# Meeting a Greasy, Charged Surface: A Minibinder Against Replication Factor A Protein 3

The surface addressed here poses a mixed problem. One part is a strand rich in exposed aromatic rings; beside it runs a helix whose nonpolar residues alternate with charged ones of both signs. A binder must cover the greasy patches without leaving the charges unpaired or facing their own kind. The target is Replication factor A protein 3 from Pichia, and the binder is a 75-residue helical minibinder. Every structure and binding effect described below was computed, not measured.

Target sequence: MESIRVDATLLQQFIGHTVRIIAQVKQVTGNSFVAESNGTVQFTSEADTNELIQGHWYEIVGIVQKDLSIVALQWFDFGENFNASAATKLVEVVHRLPELYYSKD

Starting binder sequence: MSREERIARTLMEVALAIALQYFKEKGKGSDEEFYEVIRLIAKKEKAGWREIAELLLDEEARDKEFRELLKEVRQ

In silico complex, binder last:
Amino acid sequence: MESIRVDATLLQQFIGHTVRIIAQVKQVTGNSFVAESNGTVQFTSEADTNELIQGHWYEIVGIVQKDLSIVALQWFDFGENFNASAATKLVEVVHRLPELYYSKD
Amino acid sequence: MSREERIARTLMEVALAIALQYFKEKGKGSDEEFYEVIRLIAKKEKAGWREIAELLLDEEARDKEFRELLKEVRQ
Repeated sequence: MESIRVDATLLQQFIGHTVRIIAQVKQVTGNSFVAESNGTVQFTSEADTNELIQGHWYEIVGIVQKDLSIVALQWFDFGENFNASAATKLVEVVHRLPELYYSKD
Repeated sequence: MSREERIARTLMEVALAIALQYFKEKGKGSDEEFYEVIRLIAKKEKAGWREIAELLLDEEARDKEFRELLKEVRQ
């Protein structure tokens, strides 16, 4: 089963869950970073954040914390050319049509 | 799943979401009617997101199927 796609507006509902979030990295400070995904999300990572590129879009897999930050476990670089509206629409569609995205077939 | 396959899958999911939103905006029904039509197509065809995306790329089949099923949802 794939991790559930979320954005900033859904984090409260998924505290304690491993989620997927498409976000544009805005600032990297130490092993923390801030990214935008229909809202601002704070991330921390035990992995080296030196490879993260400000302005790039990533799919980030992580665990939602009680303070609504995410502990990032993995990320996948999509480059500079991603669309914020497209990311928001994907989250909407996935939650409206879960049977398409989580089908066992 | 490889990194390349994960990226490609996500891009196809985005393409489906964009296509679905486009047809939702062009339809005169409610959001619930639109999503129910998509559910009926998926159930009838045993289709996942890839098959739905392929249907949406075929304009003639897409428009015919969508119109017929929307009438069923409204009854």

In the starting model, the binder's helix 1 lay along the target's Phe76 and Phe78 and reached the target helix near Leu90 and Val93. Binder Glu13 paired with target Arg5. Helix 2 covered the far end of that target helix, around Arg96, Leu97 and Glu99.

## The Phe78 strand and the Leu97–Glu99 end

The first variant combined Leu11Ala, in helix 1, with Arg39Tyr, in helix 2. With both in place, binding to the target was predicted to be weaker than for the incumbent, here the starting design. Leu11 had rested against Phe78, while Arg39 had formed a salt bridge with Glu99, hydrogen-bonded to the backbone of Arg96 and covered Leu97. The model gave no reliable placement for the new side chains. A likely reason is that uncharged tyrosine cannot replace the salt bridge, though the two substitutions were not separated.

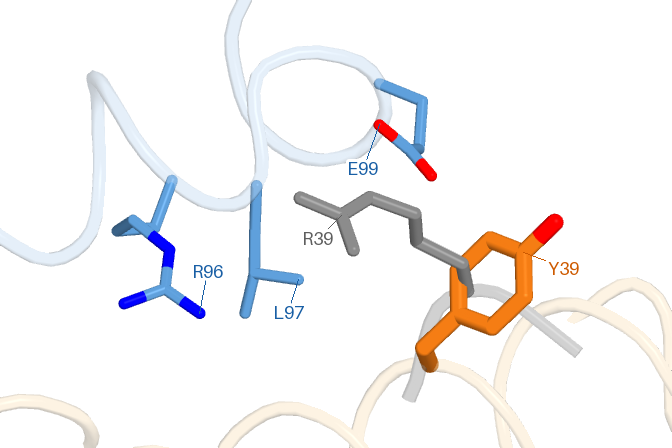
Arg39Tyr near target residues Arg96, Leu97 and Glu99, with the old side chain in gray, the new one in orange and the target in blue. Throughout, dashed lines are the polar contacts of just the one model drawn; the text goes by what most predictions agree on, which may be fewer bonds.

The second variant carried Leu11Arg, Leu20Ile and Arg62Ala. Their combined consequence for complex formation was a predicted gain, and all three were carried forward. Arg11 kept contact with Phe78 and added a side-chain hydrogen bond to that residue's backbone. Ile20 settled against Val93, which Leu20 had only grazed, and position 62 faced no target residue before or after. Elsewhere, binder Arg3 gained a hydrogen bond to the backbone of Trp75, and Val14 met Phe82. Arginine probably suits position 11 because it pairs a long side chain with polar hydrogen-bonding ability.

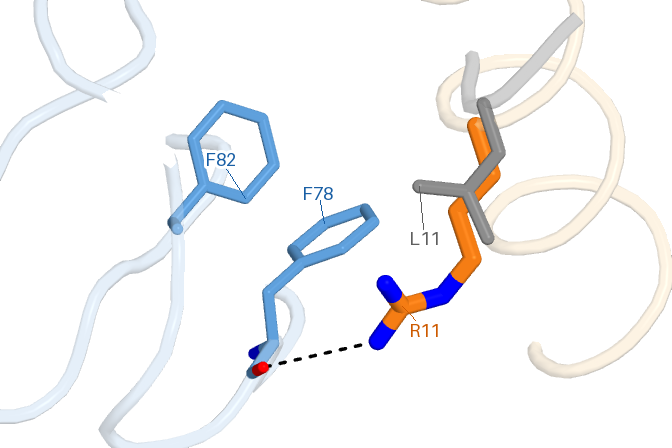
Leu11Arg beside target residues Phe78 and Phe82.

## Along the target helix, from Ala86 to Leu97

Next came Ile18Glu in helix 1, Leu57Ala in helix 3 and Ala62Arg in helix 4. Together, compared with the incumbent, they were predicted to preserve affinity for the target, and the incumbent stayed. Ile18 had touched Ala86; Glu18 kept that contact and added a hydrogen bond to Asn83. Positions 57 and 62 touched nothing on the target, while binder Gln21 lost its contact with Val93. Glutamate's polarity plausibly suits Asn83, but the contacts do not show what balanced the total.

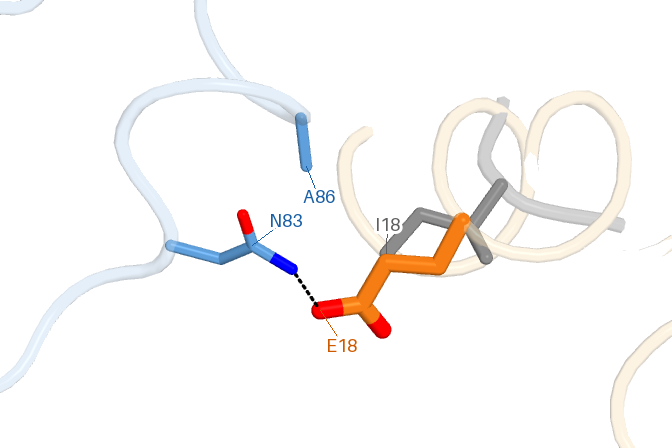
Ile18Glu near target residues Asn83 and Ala86.

Glu13Pro in helix 1 was then paired with Ile38Phe in helix 2. Binding of this variant was expected to fall far below that of the incumbent, which remained. Glu13 had formed a salt bridge with Arg5 and lain against Leu90; Ile38 had covered Leu97. Neither replacement could be placed reliably. Proline's lack of charge probably cost the Arg5 pairing, but the share owed to Ile38Phe is unknown.

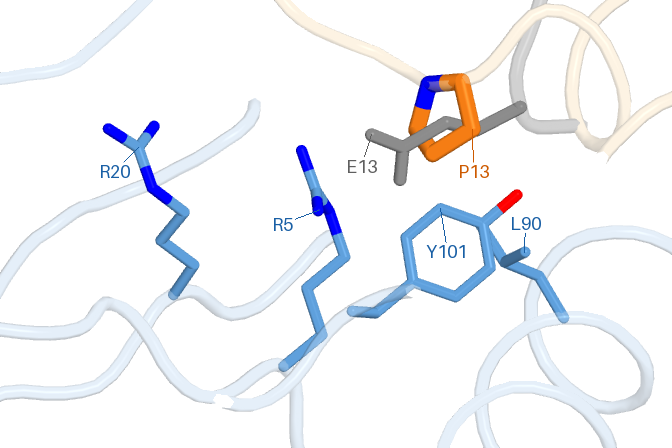
Glu13Pro near target residues Arg5, Arg20, Leu90 and Tyr101.

Another variant joined Arg11Met, Glu13Lys and Glu32Ala. With these in place, binding was predicted to be far weaker than for the incumbent, which was kept. Arg11 had held the Phe78 backbone, Glu13 had paired with Arg5, and Glu32 had sat only loosely near Arg96. No dependable interface emerged. Lysine would set a positive charge where the target already presents Arg5, a likely source of repulsion.

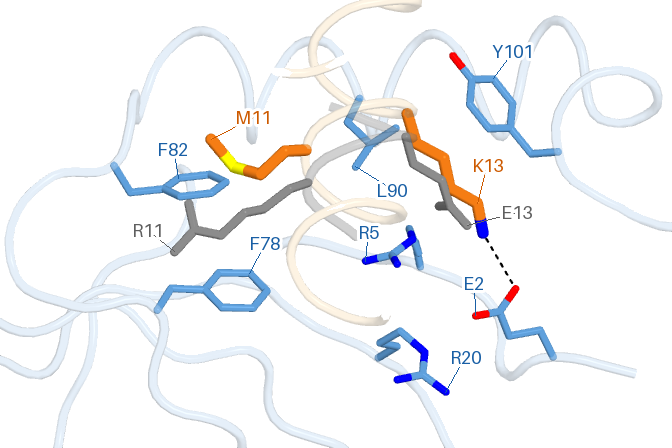
Arg11Met and Glu13Lys among target residues Arg5, Phe78, Leu90 and Tyr101.

Ala17Arg, in helix 1, was tested with Tyr35Phe, in helix 2. For complex formation, the predicted consequence was a large loss, and the incumbent stood. Ala17 had nestled against Leu90 and Val93. Tyr35 had hydrogen-bonded to Glu92 while covering Arg96 and Leu97. The new side chains had no trustworthy placement. Phenylalanine lacks tyrosine's hydroxyl and so could not keep the hydrogen bond, though bulky, charged Arg17 may matter as much.

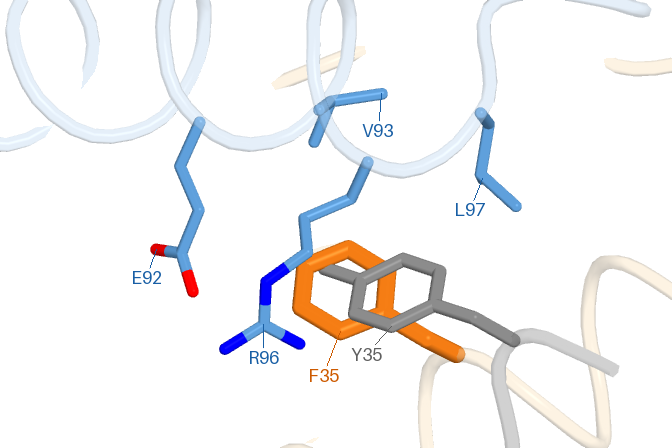
Tyr35Phe near target residues Glu92, Val93, Arg96 and Leu97.

Ile7Lys, Arg11Thr and Glu13Pro, all in helix 1, followed. Compared with the incumbent, this trio was predicted to reduce affinity greatly, so it was not adopted. Ile7 had covered Phe76 and Phe78, Arg11 had bonded to the Phe78 backbone, and Glu13 had paired with Arg5. The model could not settle any of the replacements. Charged Lys7 is probably a poor match for two aromatic rings, but its effect cannot be isolated here.

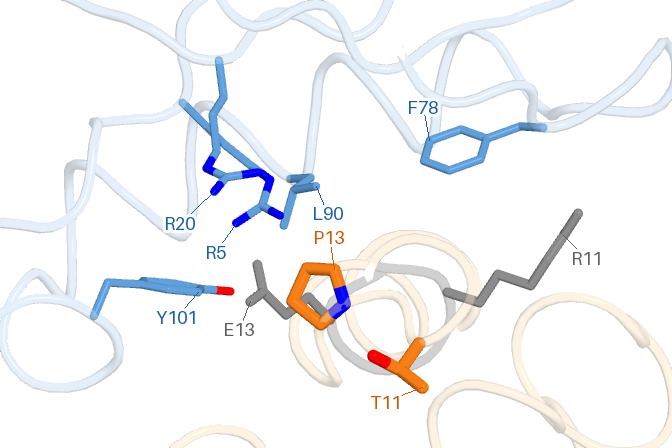
Arg11Thr and Glu13Pro near target residues Arg5, Phe78, Leu90 and Tyr101.

Arg9Leu, Ile18Glu and Lys24Val, again all in helix 1, formed the next variant. Its binding was expected to increase greatly over the incumbent's, and all three substitutions were carried forward. Position 9 stood clear of the target before and after, and Lys24 had only skimmed Glu92. Glu18 again hydrogen-bonded to Asn83 and touched Ala86. Around them, Ala17 shifted from Val93 to Lys89, Gln21 hydrogen-bonded to the backbone of Ser85, and Asp31 formed a salt bridge with Lys89. The new charge pairing may have helped. Ile18Glu had looked neutral in other company, so it cannot claim the gain alone.

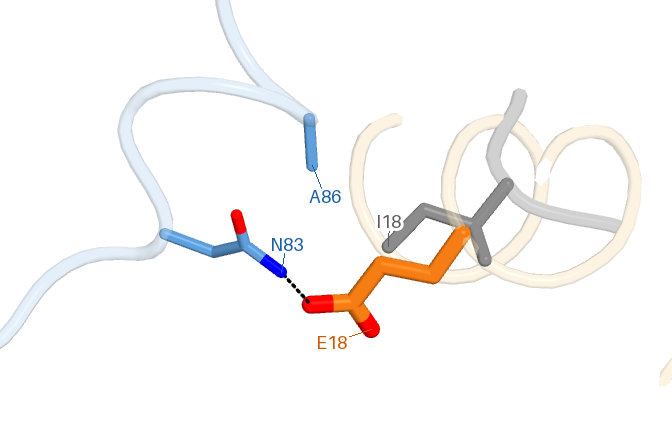
Ile18Glu near target residues Asn83 and Ala86, in the variant that also carried Arg9Leu and Lys24Val.

Arg3Glu and Ala17Val, in helix 1, were combined with Leu70Met, in helix 4. With them in place, binding was predicted to be far weaker than for the incumbent, which was retained. Glu3 still touched Phe76 but lost Arg3's hydrogen bond to the Trp75 backbone. Val17 kept Lys89 and Leu90 and added Ala86, while position 70 never met the target. Nearby, Glu18 lost Ala86, and Gln21 lost both Lys89 and the Ser85 backbone. Valine's extra bulk may have disturbed these neighbors.

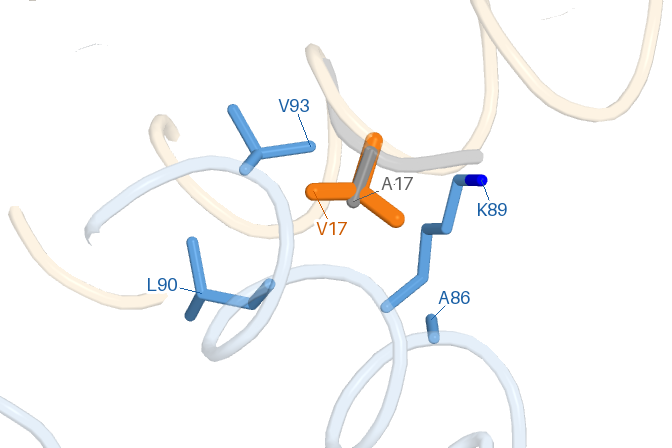
Ala17Val near target residues Ala86, Lys89, Leu90 and Val93.

Gln21Glu, in helix 1, came with Val37Leu and Ile41Leu, in helix 2. The predicted consequence for complex formation was a large loss, and the incumbent stayed. Glu21 kept a hydrogen bond to Ser85 and its contact with Lys89. Positions 37 and 41 touched no target residue. Tyr35 lost a hydrogen bond to Lys89, and Ile52 lost Leu100, but these changes do not clearly explain so large a drop.

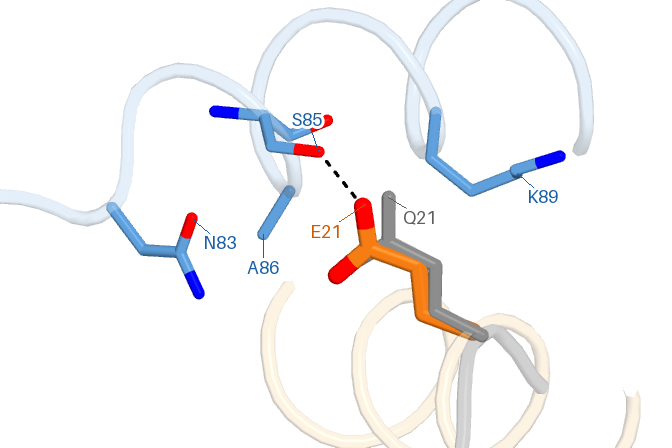
Gln21Glu near target residues Asn83, Ser85, Ala86 and Lys89.

## Phe78 and its charged neighbors

Thr10Arg and Arg11Ile changed adjacent positions in helix 1. Compared with the incumbent, the pair was predicted to reduce affinity greatly, and it was set aside. Thr10 had hydrogen-bonded to Arg5 and Glu59 and touched Phe78; Arg11 had held the Phe78 backbone. No reliable arrangement replaced these contacts. Isoleucine's nonpolar side chain cannot restore that hydrogen bond, a probable part of the loss.

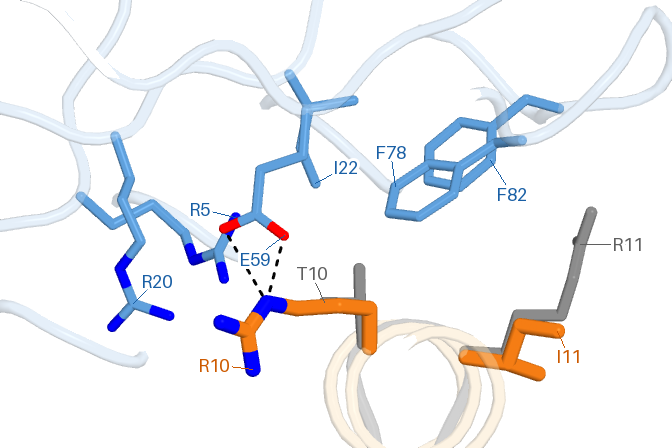
Thr10Arg and Arg11Ile near target residues Arg5, Glu59 and Phe78.

Arg11Leu was next combined with Glu13Asp. Binding was expected to decrease relative to the incumbent, which remained in place. Leu11 still covered Phe78 but lost the backbone hydrogen bond, as a nonpolar side chain must. Asp13 kept its salt bridge with Arg5 and its contact with Leu90, and even gained a hydrogen bond to Tyr101. Trp49 also reached Leu97, while Tyr35 lost its hydrogen bond to Lys89. The missing Arg11 interaction is the likelier cause, though not a proven one.

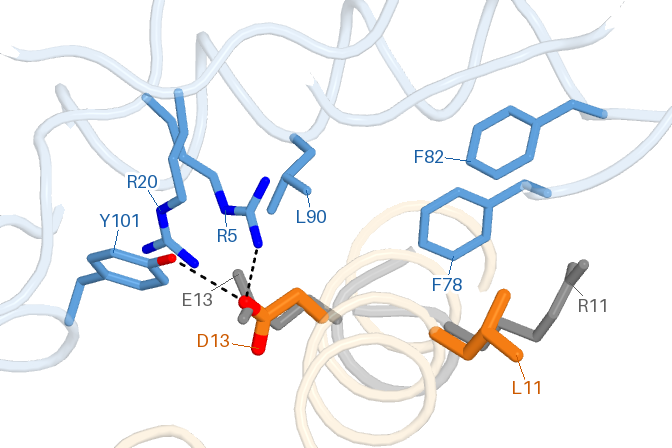
Arg11Leu and Glu13Asp near target residues Arg5, Phe78, Leu90 and Tyr101.

Arg6Ile was then paired with Glu13Gln. With both in place, binding was predicted to be far weaker than for the incumbent, which held. Ile6 still covered Phe76 but lost the salt bridge with Glu2; Gln13 kept Leu90 and exchanged its salt bridge with Arg5 for a hydrogen bond. Losing two charge pairings at once plausibly accounts for the drop.

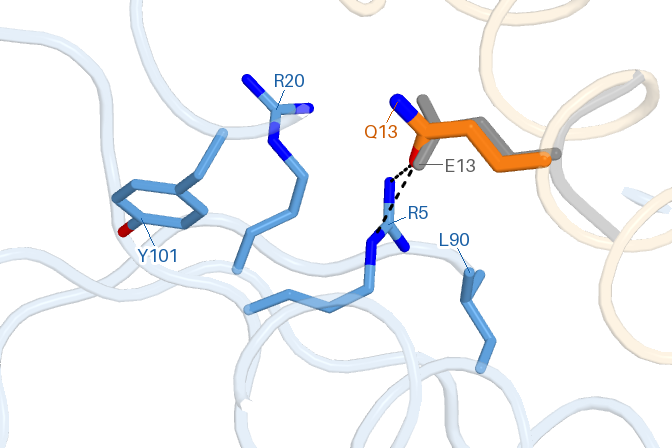
Glu13Gln near target residues Arg5, Arg20, Leu90 and Tyr101.

Arg6Asn and Glu13Ala altered the same two positions. The predicted consequence for complex formation was a large loss, leaving the incumbent unchanged. Arg6's salt bridge with Glu2 and Glu13's with Arg5 were again at stake, and neither new side chain had a dependable placement. Both replacements are uncharged, so neither could rebuild its salt bridge.

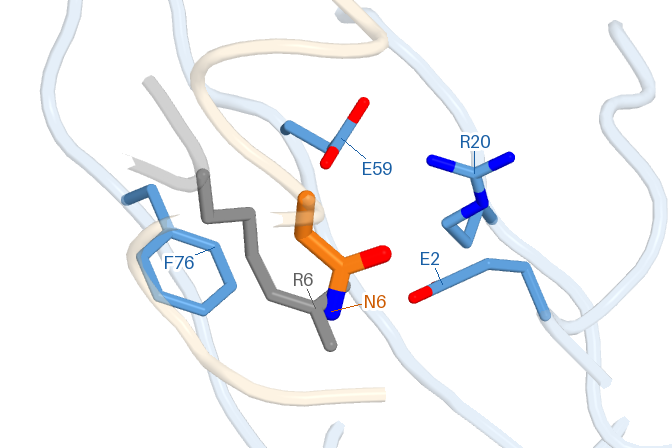
Arg6Asn, laid onto the earlier design's pose, near target residues Glu2, Arg20, Glu59 and Phe76.

## Behind the interface, and back to Arg5

Phe34Tyr, in helix 2, was joined by Leu57Ala, in helix 3. Compared with the incumbent, this variant was predicted to enhance affinity greatly, and both substitutions were carried forward. Neither position touched the target before or after. Tyr35 gained contact with Glu92, while Ile52 lost Leu100. These small shifts do not explain the size of the gain.

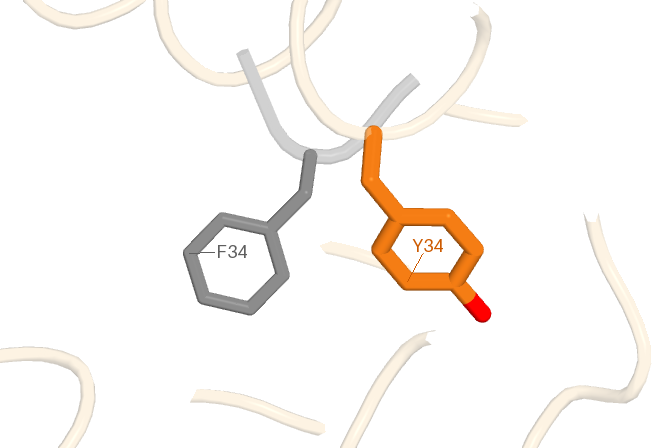
Phe34Tyr in helix 2, with no target residue close enough to be drawn.

Glu13Phe and Ala17Gly, in helix 1, were tried with Asp31Glu, in helix 2. Binding was expected to decrease greatly relative to the incumbent, which was kept. By now Glu13 had salt bridges with both Arg5 and Arg20, a hydrogen bond to Tyr101 and contact with Leu90. Ala17 touched Lys89 and Leu90, and Asp31 paired with Lys89. None of the replacements could be placed reliably. Phenylalanine carries no charge to answer the two arginines, a probable reason for at least part of the loss.

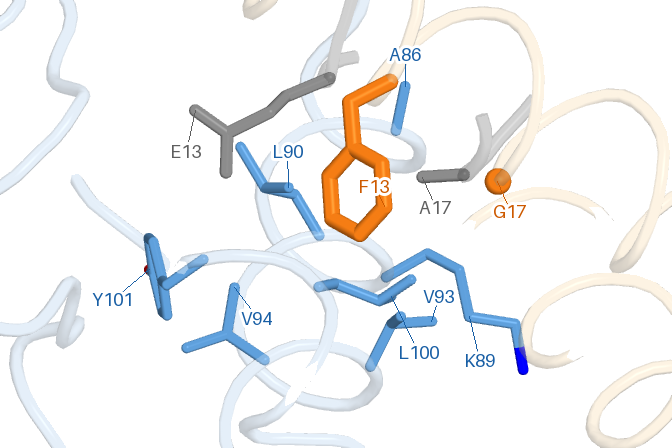
Glu13Phe and Ala17Gly near target residues Lys89, Leu90, Leu100 and Tyr101.

Met12Thr and Glu13Asp, in helix 1, were combined with Glu45Tyr, in helix 2. With these in place, binding was predicted to be far weaker than for the incumbent, which stayed. Asp13 kept Arg5, Leu90 and Tyr101 but lost the salt bridge with Arg20, perhaps because its side chain is shorter. Positions 12 and 45 had no target contacts. Trp49 moved onto Leu90 and Val93, and Arg50 came near Arg5, where like charges would repel.

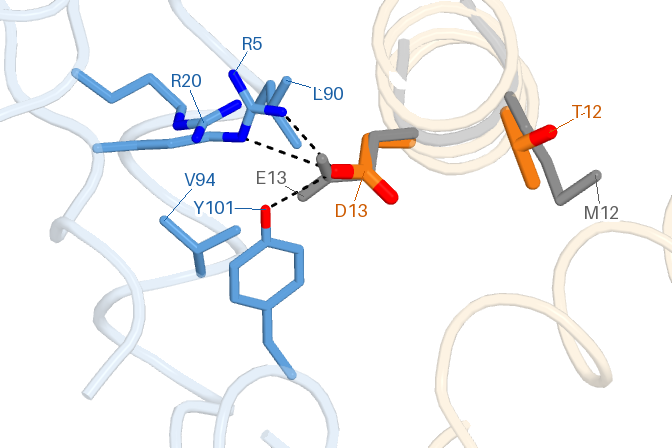
Met12Thr and Glu13Asp near target residues Arg5, Arg20, Leu90 and Tyr101.

The overall best design was therefore the one reached with Phe34Tyr and Leu57Ala. It also carries Leu11Arg, Leu20Ile, Arg62Ala, Arg9Leu, Ile18Glu and Lys24Val, and its binding is predicted to be far stronger than the starting design's.

Best binder sequence: MSREERIALTRMEVALAEAIQYFVEKGKGSDEEYYEVIRLIAKKEKAGWREIAELLADEEAADKEFRELLKEVRQ

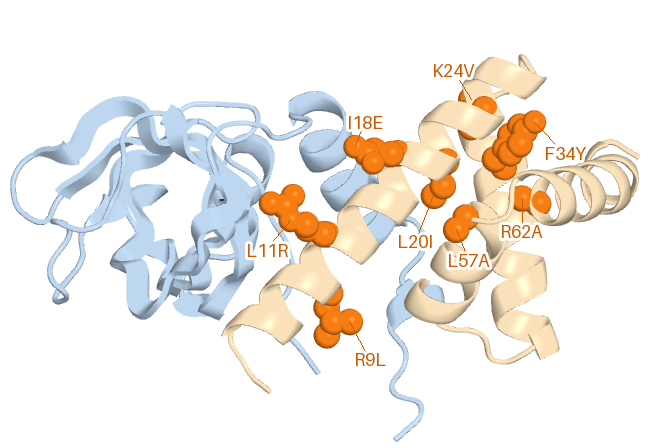
The whole complex, with the target in pale blue, the binder in pale orange and the side chains that differ from the start shown as orange spheres.

## What this target wants from a binder

The predictions favor a helix 1 that covers the aromatic strand while answering its charged surroundings. Ile7 supplies a nonpolar surface for Phe76 and Phe78, and Thr10 hydrogen-bonds to Arg5 and Glu59. Arginine fits position 11, where it both covers Phe78 and bonds to its backbone; every variant that replaced it was predicted to be weaker, though always with other changes present. Arg3 and Arg6 add polar or charged links beside Phe76.

Position 13 calls for glutamate, which serves Arg5, Arg20 and Tyr101 together. Positive, neutral, aromatic and even shorter acidic replacements all appeared in weaker variants, again never alone. Small Ala17 suits the surface near Lys89 and Leu90 better than the larger side chains or glycine tried there, with the same caution. Glu18 can reach Asn83, but its separate value is unresolved.

At the other end, the models favor Tyr35 toward Glu92, Ile38 against Leu97 and Leu100, Arg39 paired with Glu99, and Trp49 against Leu100 and Tyr101. The patterns to avoid are lost charge pairings, positive charge set against Arg5, and nonpolar residues where Arg11 bonds to the strand. Positions away from the target deserve attention too: Phe34Tyr with Leu57Ala came with a large predicted gain that direct contacts do not explain.